# Mutations in a minibinder against a Pantoea peptidylprolyl isomerase

The target is a peptidylprolyl isomerase from Pantoea.

Target sequence: MNQSDVLKMELESGTVTIQLFSDLAPRHVERIKALVQAGFYEGMPFARVMKDFMVQTGDPVKVSRAGHWRLPVLDAEFSSLPFERGTVGMARSKHPNSATHQFFITTSRAKYLDQKYTVFGKVADGMQFVEQLHYGEHETGAVANPEKIKRLILA

Starting binder sequence: MTREQLKSIMPDEVDAEENLEEIERMVEAAAEGRKNESMAIMMELAPDPEDDMEFLIKVKRRLDKYLRQ

Backbone model:
Amino acid sequence: MNQSDVLKMELESGTVTIQLFSDLAPRHVERIKALVQAGFYEGMPFARVMKDFMVQTGDPVKVSRAGHWRLPVLDAEFSSLPFERGTVGMARSKHPNSATHQFFITTSRAKYLDQKYTVFGKVADGMQFVEQLHYGEHETGAVANPEKIKRLILA
Amino acid sequence: MTREQLKSIMPDEVDAEENLEEIERMVEAAAEGRKNESMAIMMELAPDPEDDMEFLIKVKRRLDKYLRQ
């Protein structure tokens, strides 16, 4: 395990431990660490949540930060790791090389995402707190009163 | 499936008549509990939008609603 490849994500319900895969997705892990260390994710809402699928966060528009955090897109770093309960993947537009800030955590086996999104980590502990996040009420999965990341740090 | 049924599930960006067989297979897979097969078909049907995840969530929810009725 590389030093500083572990994130601690504090939610209202408890702390989630995330193991990063710097060997498999080095540019994504570098981006995530930089954003974490800059405090980008603090107060960030889980604004898209779907039961038995995934939870998503990191949209700077949801916190009125869009203009302050313009970053170049990342190329995909696909691997053979499957999307299962606790897999951490990088969100993107339809173009595979369009990721910037947003990530998601799958809450079930989502074979249809395999090798189509970059896996950059997994939940090592506290998955039950991820599963307690409020589901999106809107048909798009949008959450009206989303829970927020209280703190996200490199351990 | 009727035009109204297709419209209740598929966003307007998808030509439902051109994709009728694929949509019917998606619906059949979901109705029989084959979630991963149904979702894979949804991925194939997604138009060239900016956010495939939004499309998947929207169609899945509409499909679930349709199947409950």

All structures and binding effects described here are computed predictions, not laboratory measurements.

## 1. N36D

Binder N36, in helix 3, packs against target K111 and Y112 and hydrogen-bonds to the K111 backbone. N36D is predicted to be neutral, so the starting design remains the current lead. Aspartate still touches K111 but gives up the hydrogen bond and Y112, and other contacts lapse, including binder D52's salt bridge to target K94. An acid near K111 may offset these losses.

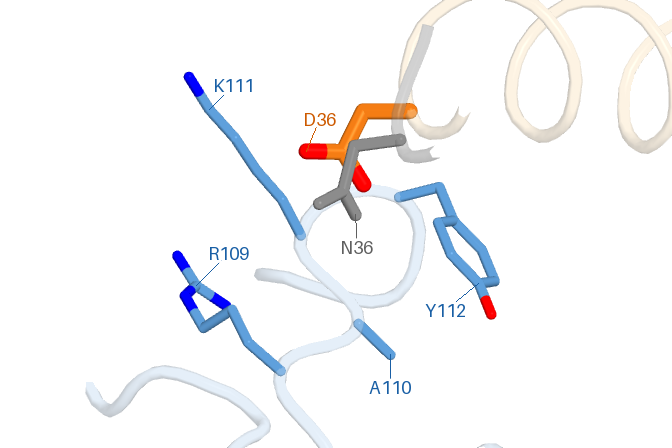
N36D beside target K111 and Y112, with the old side chain in gray, the new one in orange and target residues in blue. These views use one predicted model apiece and draw its polar contacts as dashes; a bond that most other predictions lack is treated as absent in the text.

## 2. M43D + P47Q

Both positions lie in helix 3, where M43 grazes target Y112 and K116, and P47 grazes target K94. The candidate ranks worse and has no reliable pose. Such light contacts explain little, although a charge near the target's aromatic surface could be costly.

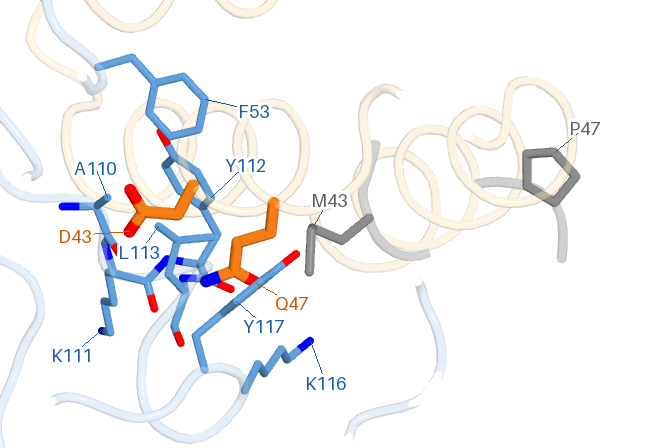
M43D + P47Q overlaid on the earlier design's pose, near target Y112, L113 and K116.

## 3. M39W + D51N

M39 in helix 3 rests on target Y112, while D51, in the loop before helix 4, forms a salt bridge with target R48. Together the mutations are predicted to be deleterious, and the binder cannot be placed with confidence. Tryptophan may crowd Y112, and asparagine lacks the charge to pair with R48; either could be responsible.

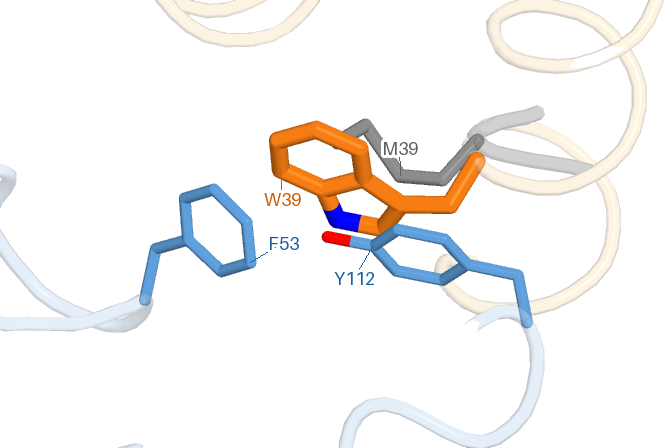
M39W with target F53 and Y112.

## 4. P49V

Loop residue P49 makes only marginal contact with target K94. P49V ranks better and becomes the current lead. Valine merely brushes target S93 and K94, but its neighbors rearrange. The backbone of binder E44 hydrogen-bonds to K94, and binder D52 trades its K94 salt bridge for hydrogen bonds to the K94 backbone and target Y117. Binder K35 and N36 lose their hydrogen bonds to the target. Removing proline's backbone constraint probably lets the loop settle differently.

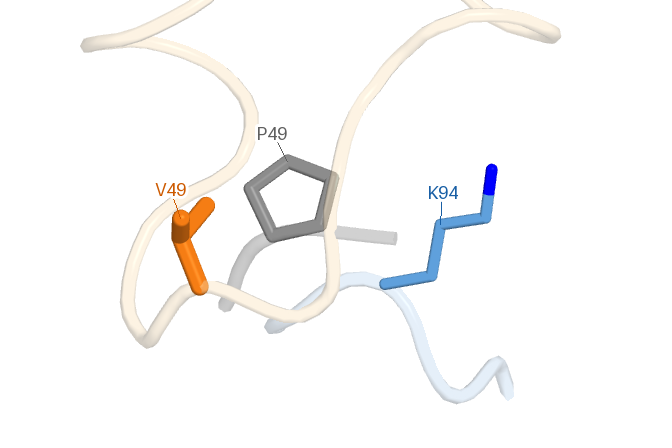
P49V next to target K94.

## 5. A40I + R61I

A40 in helix 3 scarcely reaches target Y112. R61 in helix 4 hydrogen-bonds to the backbone of target G136 and H138 and packs against E139. This pair ranks far worse, with no dependable pose. Isoleucine's side chain cannot make arginine's hydrogen bonds, a plausible cause, though extra bulk at position 40 may contribute.

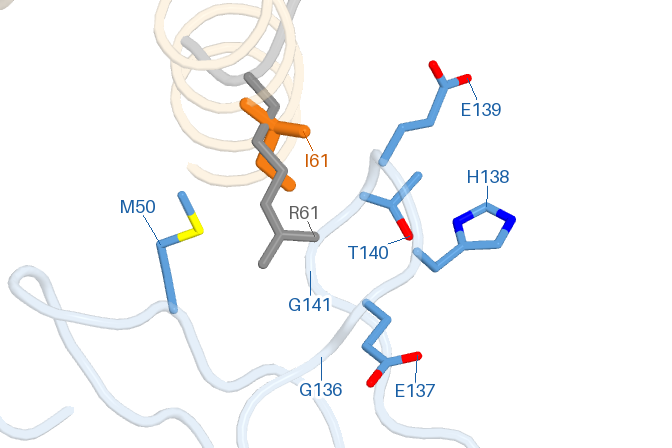
R61I beside target M50 and the loop from G136 to G141.

## 6. L56I

In the current lead, L56 of helix 4 has no consistent contact with the target. The mutation is predicted to be beneficial and is carried forward. I56 packs against target F53, and binder K60 now also meets F53 and hydrogen-bonds to target Y112. Binder M43 and E44 lose contacts. Branching closer to the backbone seems to suit the aromatic surface at F53.

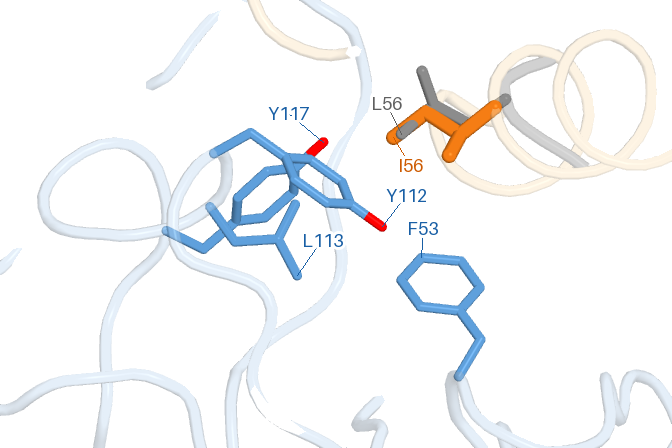
L56I with target F53, Y112, L113 and Y117.

## 7. N36I + D51Q

Binder N36 lies against target K111, and binder D51 pairs with target R48. The combination is predicted to be strongly deleterious and yields no trustworthy pose. As in candidate 3, the charge facing R48 is removed, which suggests that the salt bridge matters. The hydrophobic replacement at position 36 could also be at fault.

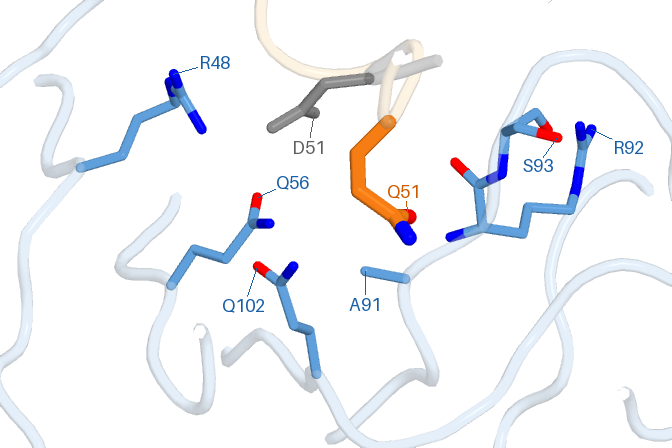
D51Q near target R48, Q56 and R92.

## 8. R61D

Binder R61 donates hydrogen bonds to the backbone of target G136 and H138 and lies along E139. R61D ranks far worse, leaving the binding pose uncertain. Aspartate is short, cannot donate those bonds and brings negative charge to a loop carrying target E137 and E139, so both lost bonding and repulsion are likely.

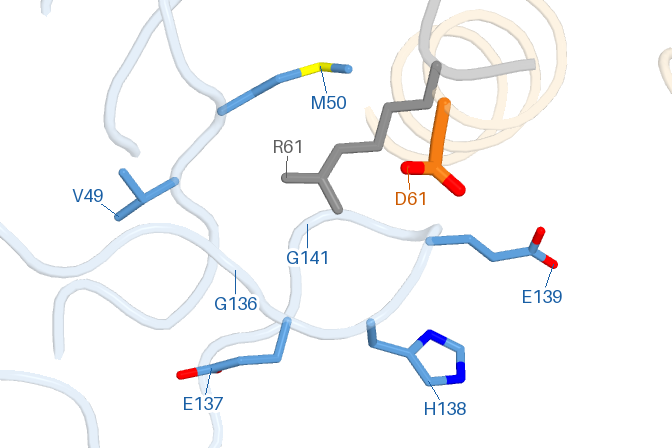
R61D facing target G136, E137, H138 and E139.

## 9. R61Q

Glutamine replaces the same arginine, which holds the target loop at G136, H138 and E139. The candidate ranks worse. Q61 hydrogen-bonds to the H138 and E139 backbone but no longer to G136. Binder M53, I57 and K60 each lose some packing, while M43 regains some. A neutral, shorter donor apparently only partly replaces a long cation at this acidic loop.

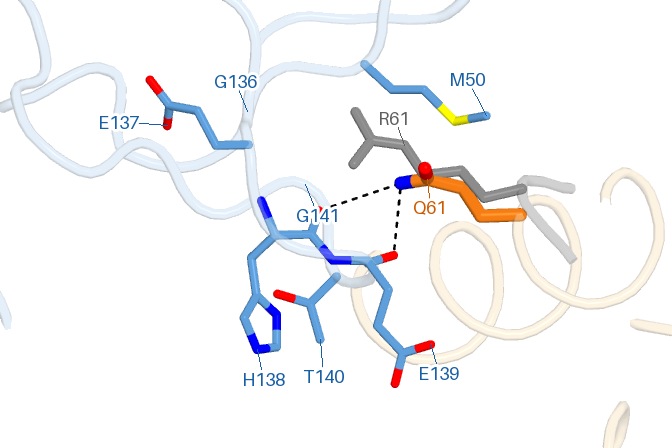
R61Q with target M50, G136, H138 and E139.

## 10. R61K

Lysine now takes the place of R61 and its contacts with target G136, H138 and E139. The ranking is essentially unchanged, and the current lead keeps arginine. K61 preserves both backbone hydrogen bonds and packs against target M50 and E139. Length and positive charge therefore appear to matter more than the guanidinium group itself.

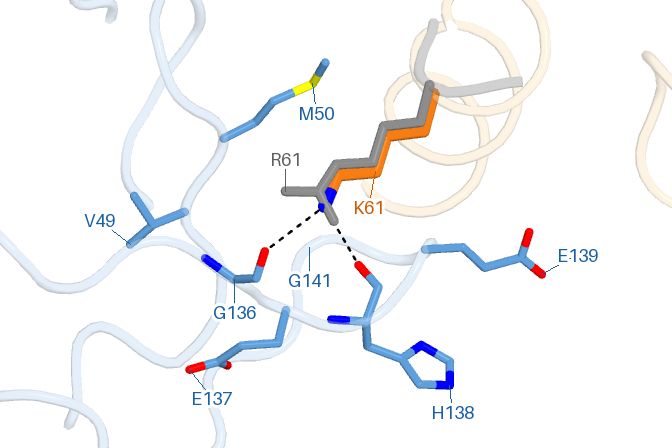
R61K alongside target M50, G136, H138 and E139.

## 11. P47D + R62F

P47, at the end of helix 3, lightly touches target K94, and R62 in helix 4 forms a salt bridge with target E139. The pair ranks better and becomes the current lead. D47 only grazes K94, and F62 has no stable target contact. Binder M42 and M43 gain packing on target Y112 and K116, respectively, and binder E50 gains a backbone hydrogen bond to K94, while binder N36, A46 and D48 lose contacts. The benefit may come from a shift in helix 3 and the loop, but neither mutation can be credited alone.

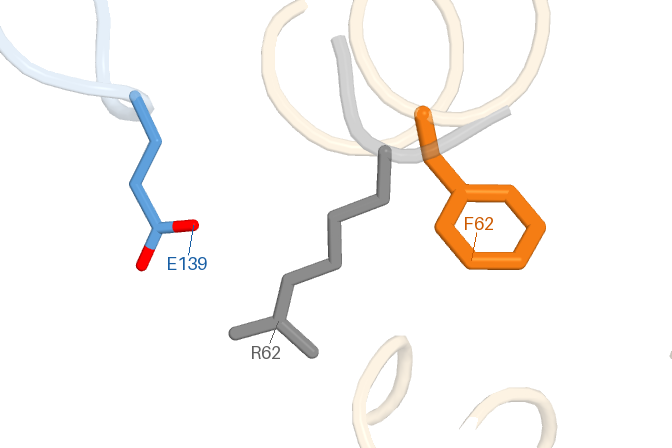
R62F near target E139.

## 12. D51N + I57E

Binder D51 pairs with target R48, and I57 in helix 4 nestles among target R48, M50, F53, T140 and G141. A large deleterious effect is predicted, and no convincing pose emerges. Glutamate would put a charge into a largely nonpolar contact just as asparagine removes the salt bridge. Their separate costs are unknown.

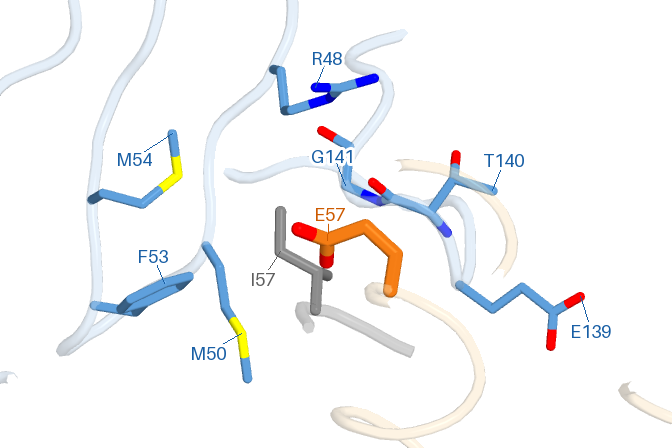
I57E overlaid on the earlier design's pose, among target R48, M50, F53 and T140.

## 13. E50Q + I56V

Loop residue E50 makes a backbone-to-backbone hydrogen bond with target K94, and I56 rests on target F53. This candidate ranks far worse and lacks a reliable pose. Valine may be too short to reach F53. Glutamine could keep the backbone bond, but losing negative charge near K94 may also matter.

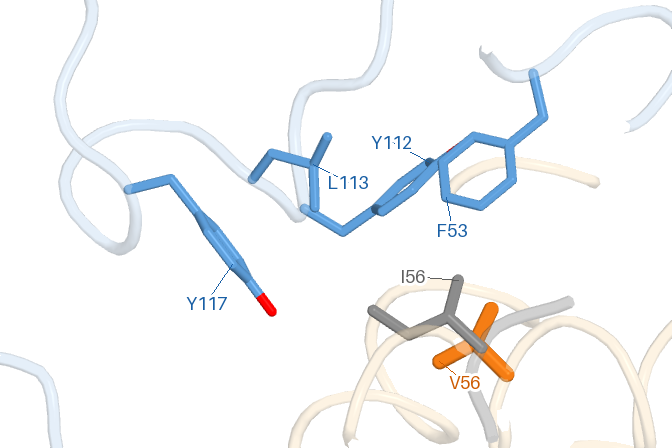
I56V with target F53, Y112 and Y117.

## 14. M39D + D52P

Binder M39 packs against target Y112. D52, at the start of helix 4, now forms a salt bridge with target R92 and both hydrogen-bonds to and packs against target Y117. The mutations are jointly predicted to be beneficial, and both enter the current lead. D39 still touches Y112, P52 lies against target S93 and K94, and binder K60 loses its packing on Y112. Proline often suits the first turn of a helix and may stiffen this junction enough to outweigh the lost polar bonds, although its effect is not isolated.

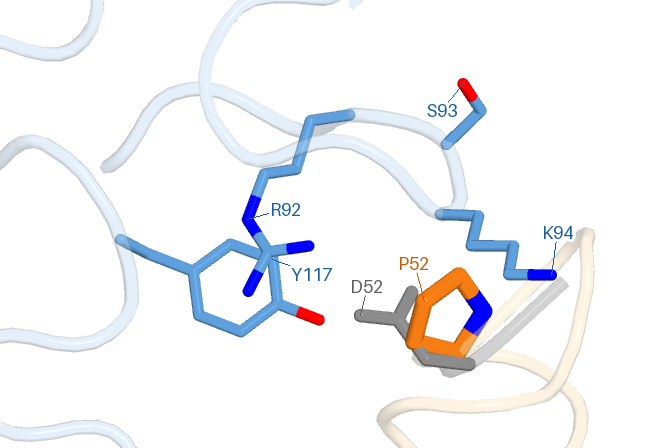
D52P beside target R92, S93, K94 and Y117.

## 15. E54K

E54 in helix 4 leans on target T140. Reversing its charge is predicted to be neutral, and the mutation is not kept. K54 touches T140 as well, suggesting that this contact uses the aliphatic stem common to both side chains.

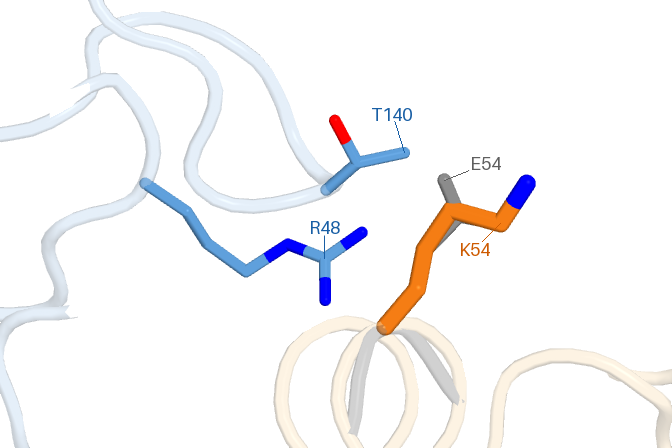
E54K with target R48 and T140.

## 16. E50D

Binder E50 bonds to target K94 through the two backbones. E50D ranks about level with the current lead, which is retained. Aspartate keeps both the hydrogen bond and the charge, so side-chain length appears unimportant here.

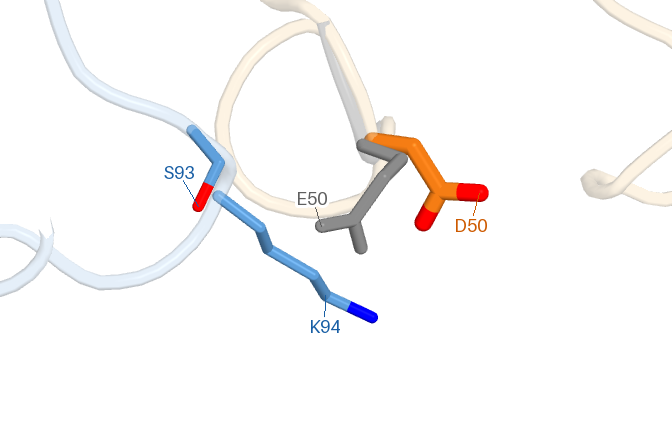
E50D next to target S93 and K94.

## 17. N36D + E54K

Binder N36 now only skims target K111, while binder E54 rests on target T140. The combination is predicted to be neutral, as each mutation was separately, and is not adopted. D36 forms a salt bridge with K111, K54 stays on T140, and binder K60 regains packing on target Y112. The new ion pair may add little because it lies at the interface edge, where water competes.

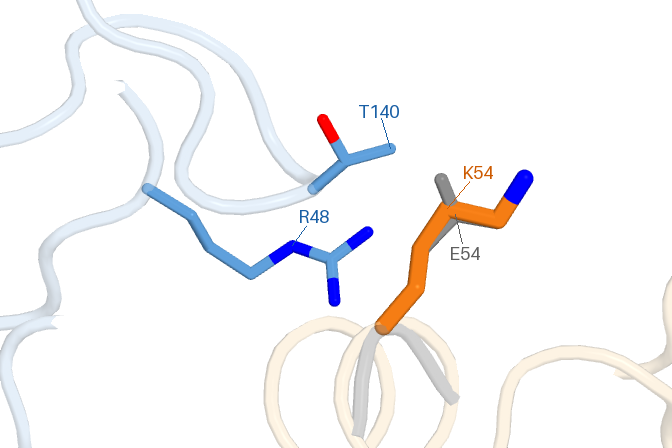
E54K, from the double mutant, near target R48 and T140.

## 18. R61K

In the current lead, R61 packs against target M50 and E139 and hydrogen-bonds to the G136 and H138 backbone. R61K again leaves the ranking about the same, so arginine stays. Lysine keeps the G136 bond and the packing but meets H138 without a hydrogen bond. A long cation again seems sufficient.

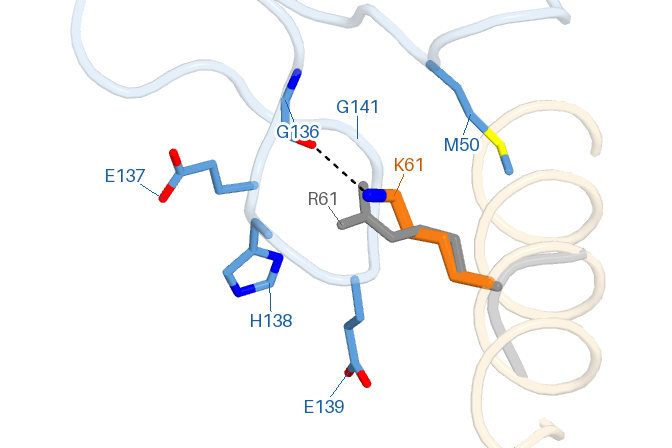
R61K with target M50 and the loop around G136, H138 and E139.

## Final design and what the predictions favor

The best design is candidate 14, which carries M39D, P47D, P49V, D52P, L56I and R62F. It ranks far better than the starting design, and its interface is modelled with confidence.

Final binder sequence: MTREQLKSIMPDEVDAEENLEEIERMVEAAAEGRKNESDAIMMELADDVEDPMEFIIKVKRFLDKYLRQ

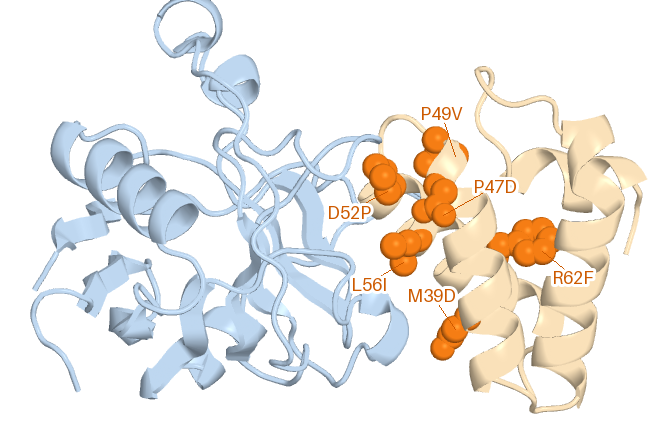
The final complex, with the target in pale blue, the binder in pale orange and side chains that differ from the start as orange spheres.

The predictions favor a hydrophobic face on helix 4. Binder M53, never mutated, covers target F53, M54, F104 and Y117, while I57 fills the space among target R48, M50, F53, T140 and G141. Isoleucine is preferred to leucine at position 56, against target F53, and binder K60 adds packing and a hydrogen bond to target Y112.

Charged residues flank this face. Position 61 needs a long, positive donor, arginine or lysine, for the backbone of the target's acidic G136–E139 loop. Aspartate at position 51, opposite target R48, appears worth keeping: every candidate that replaces it ranks worse, though each carries a second mutation.

Near target S93 and K94, the predictions favor valine over proline at position 49 and accept proline at 52 and either acid at 50. Binder D39, M42 and M43 rest on target Y112. Position 54 tolerates either charge, position 36 accepts aspartate, and the salt bridge from position 62 appears dispensable.

The clearest changes to avoid are an acid or glutamine at position 61. A charge at 57, a smaller side chain at 56, an acid at 43 and bulky residues at 39 or 40 are also suspect, on evidence from paired mutations only.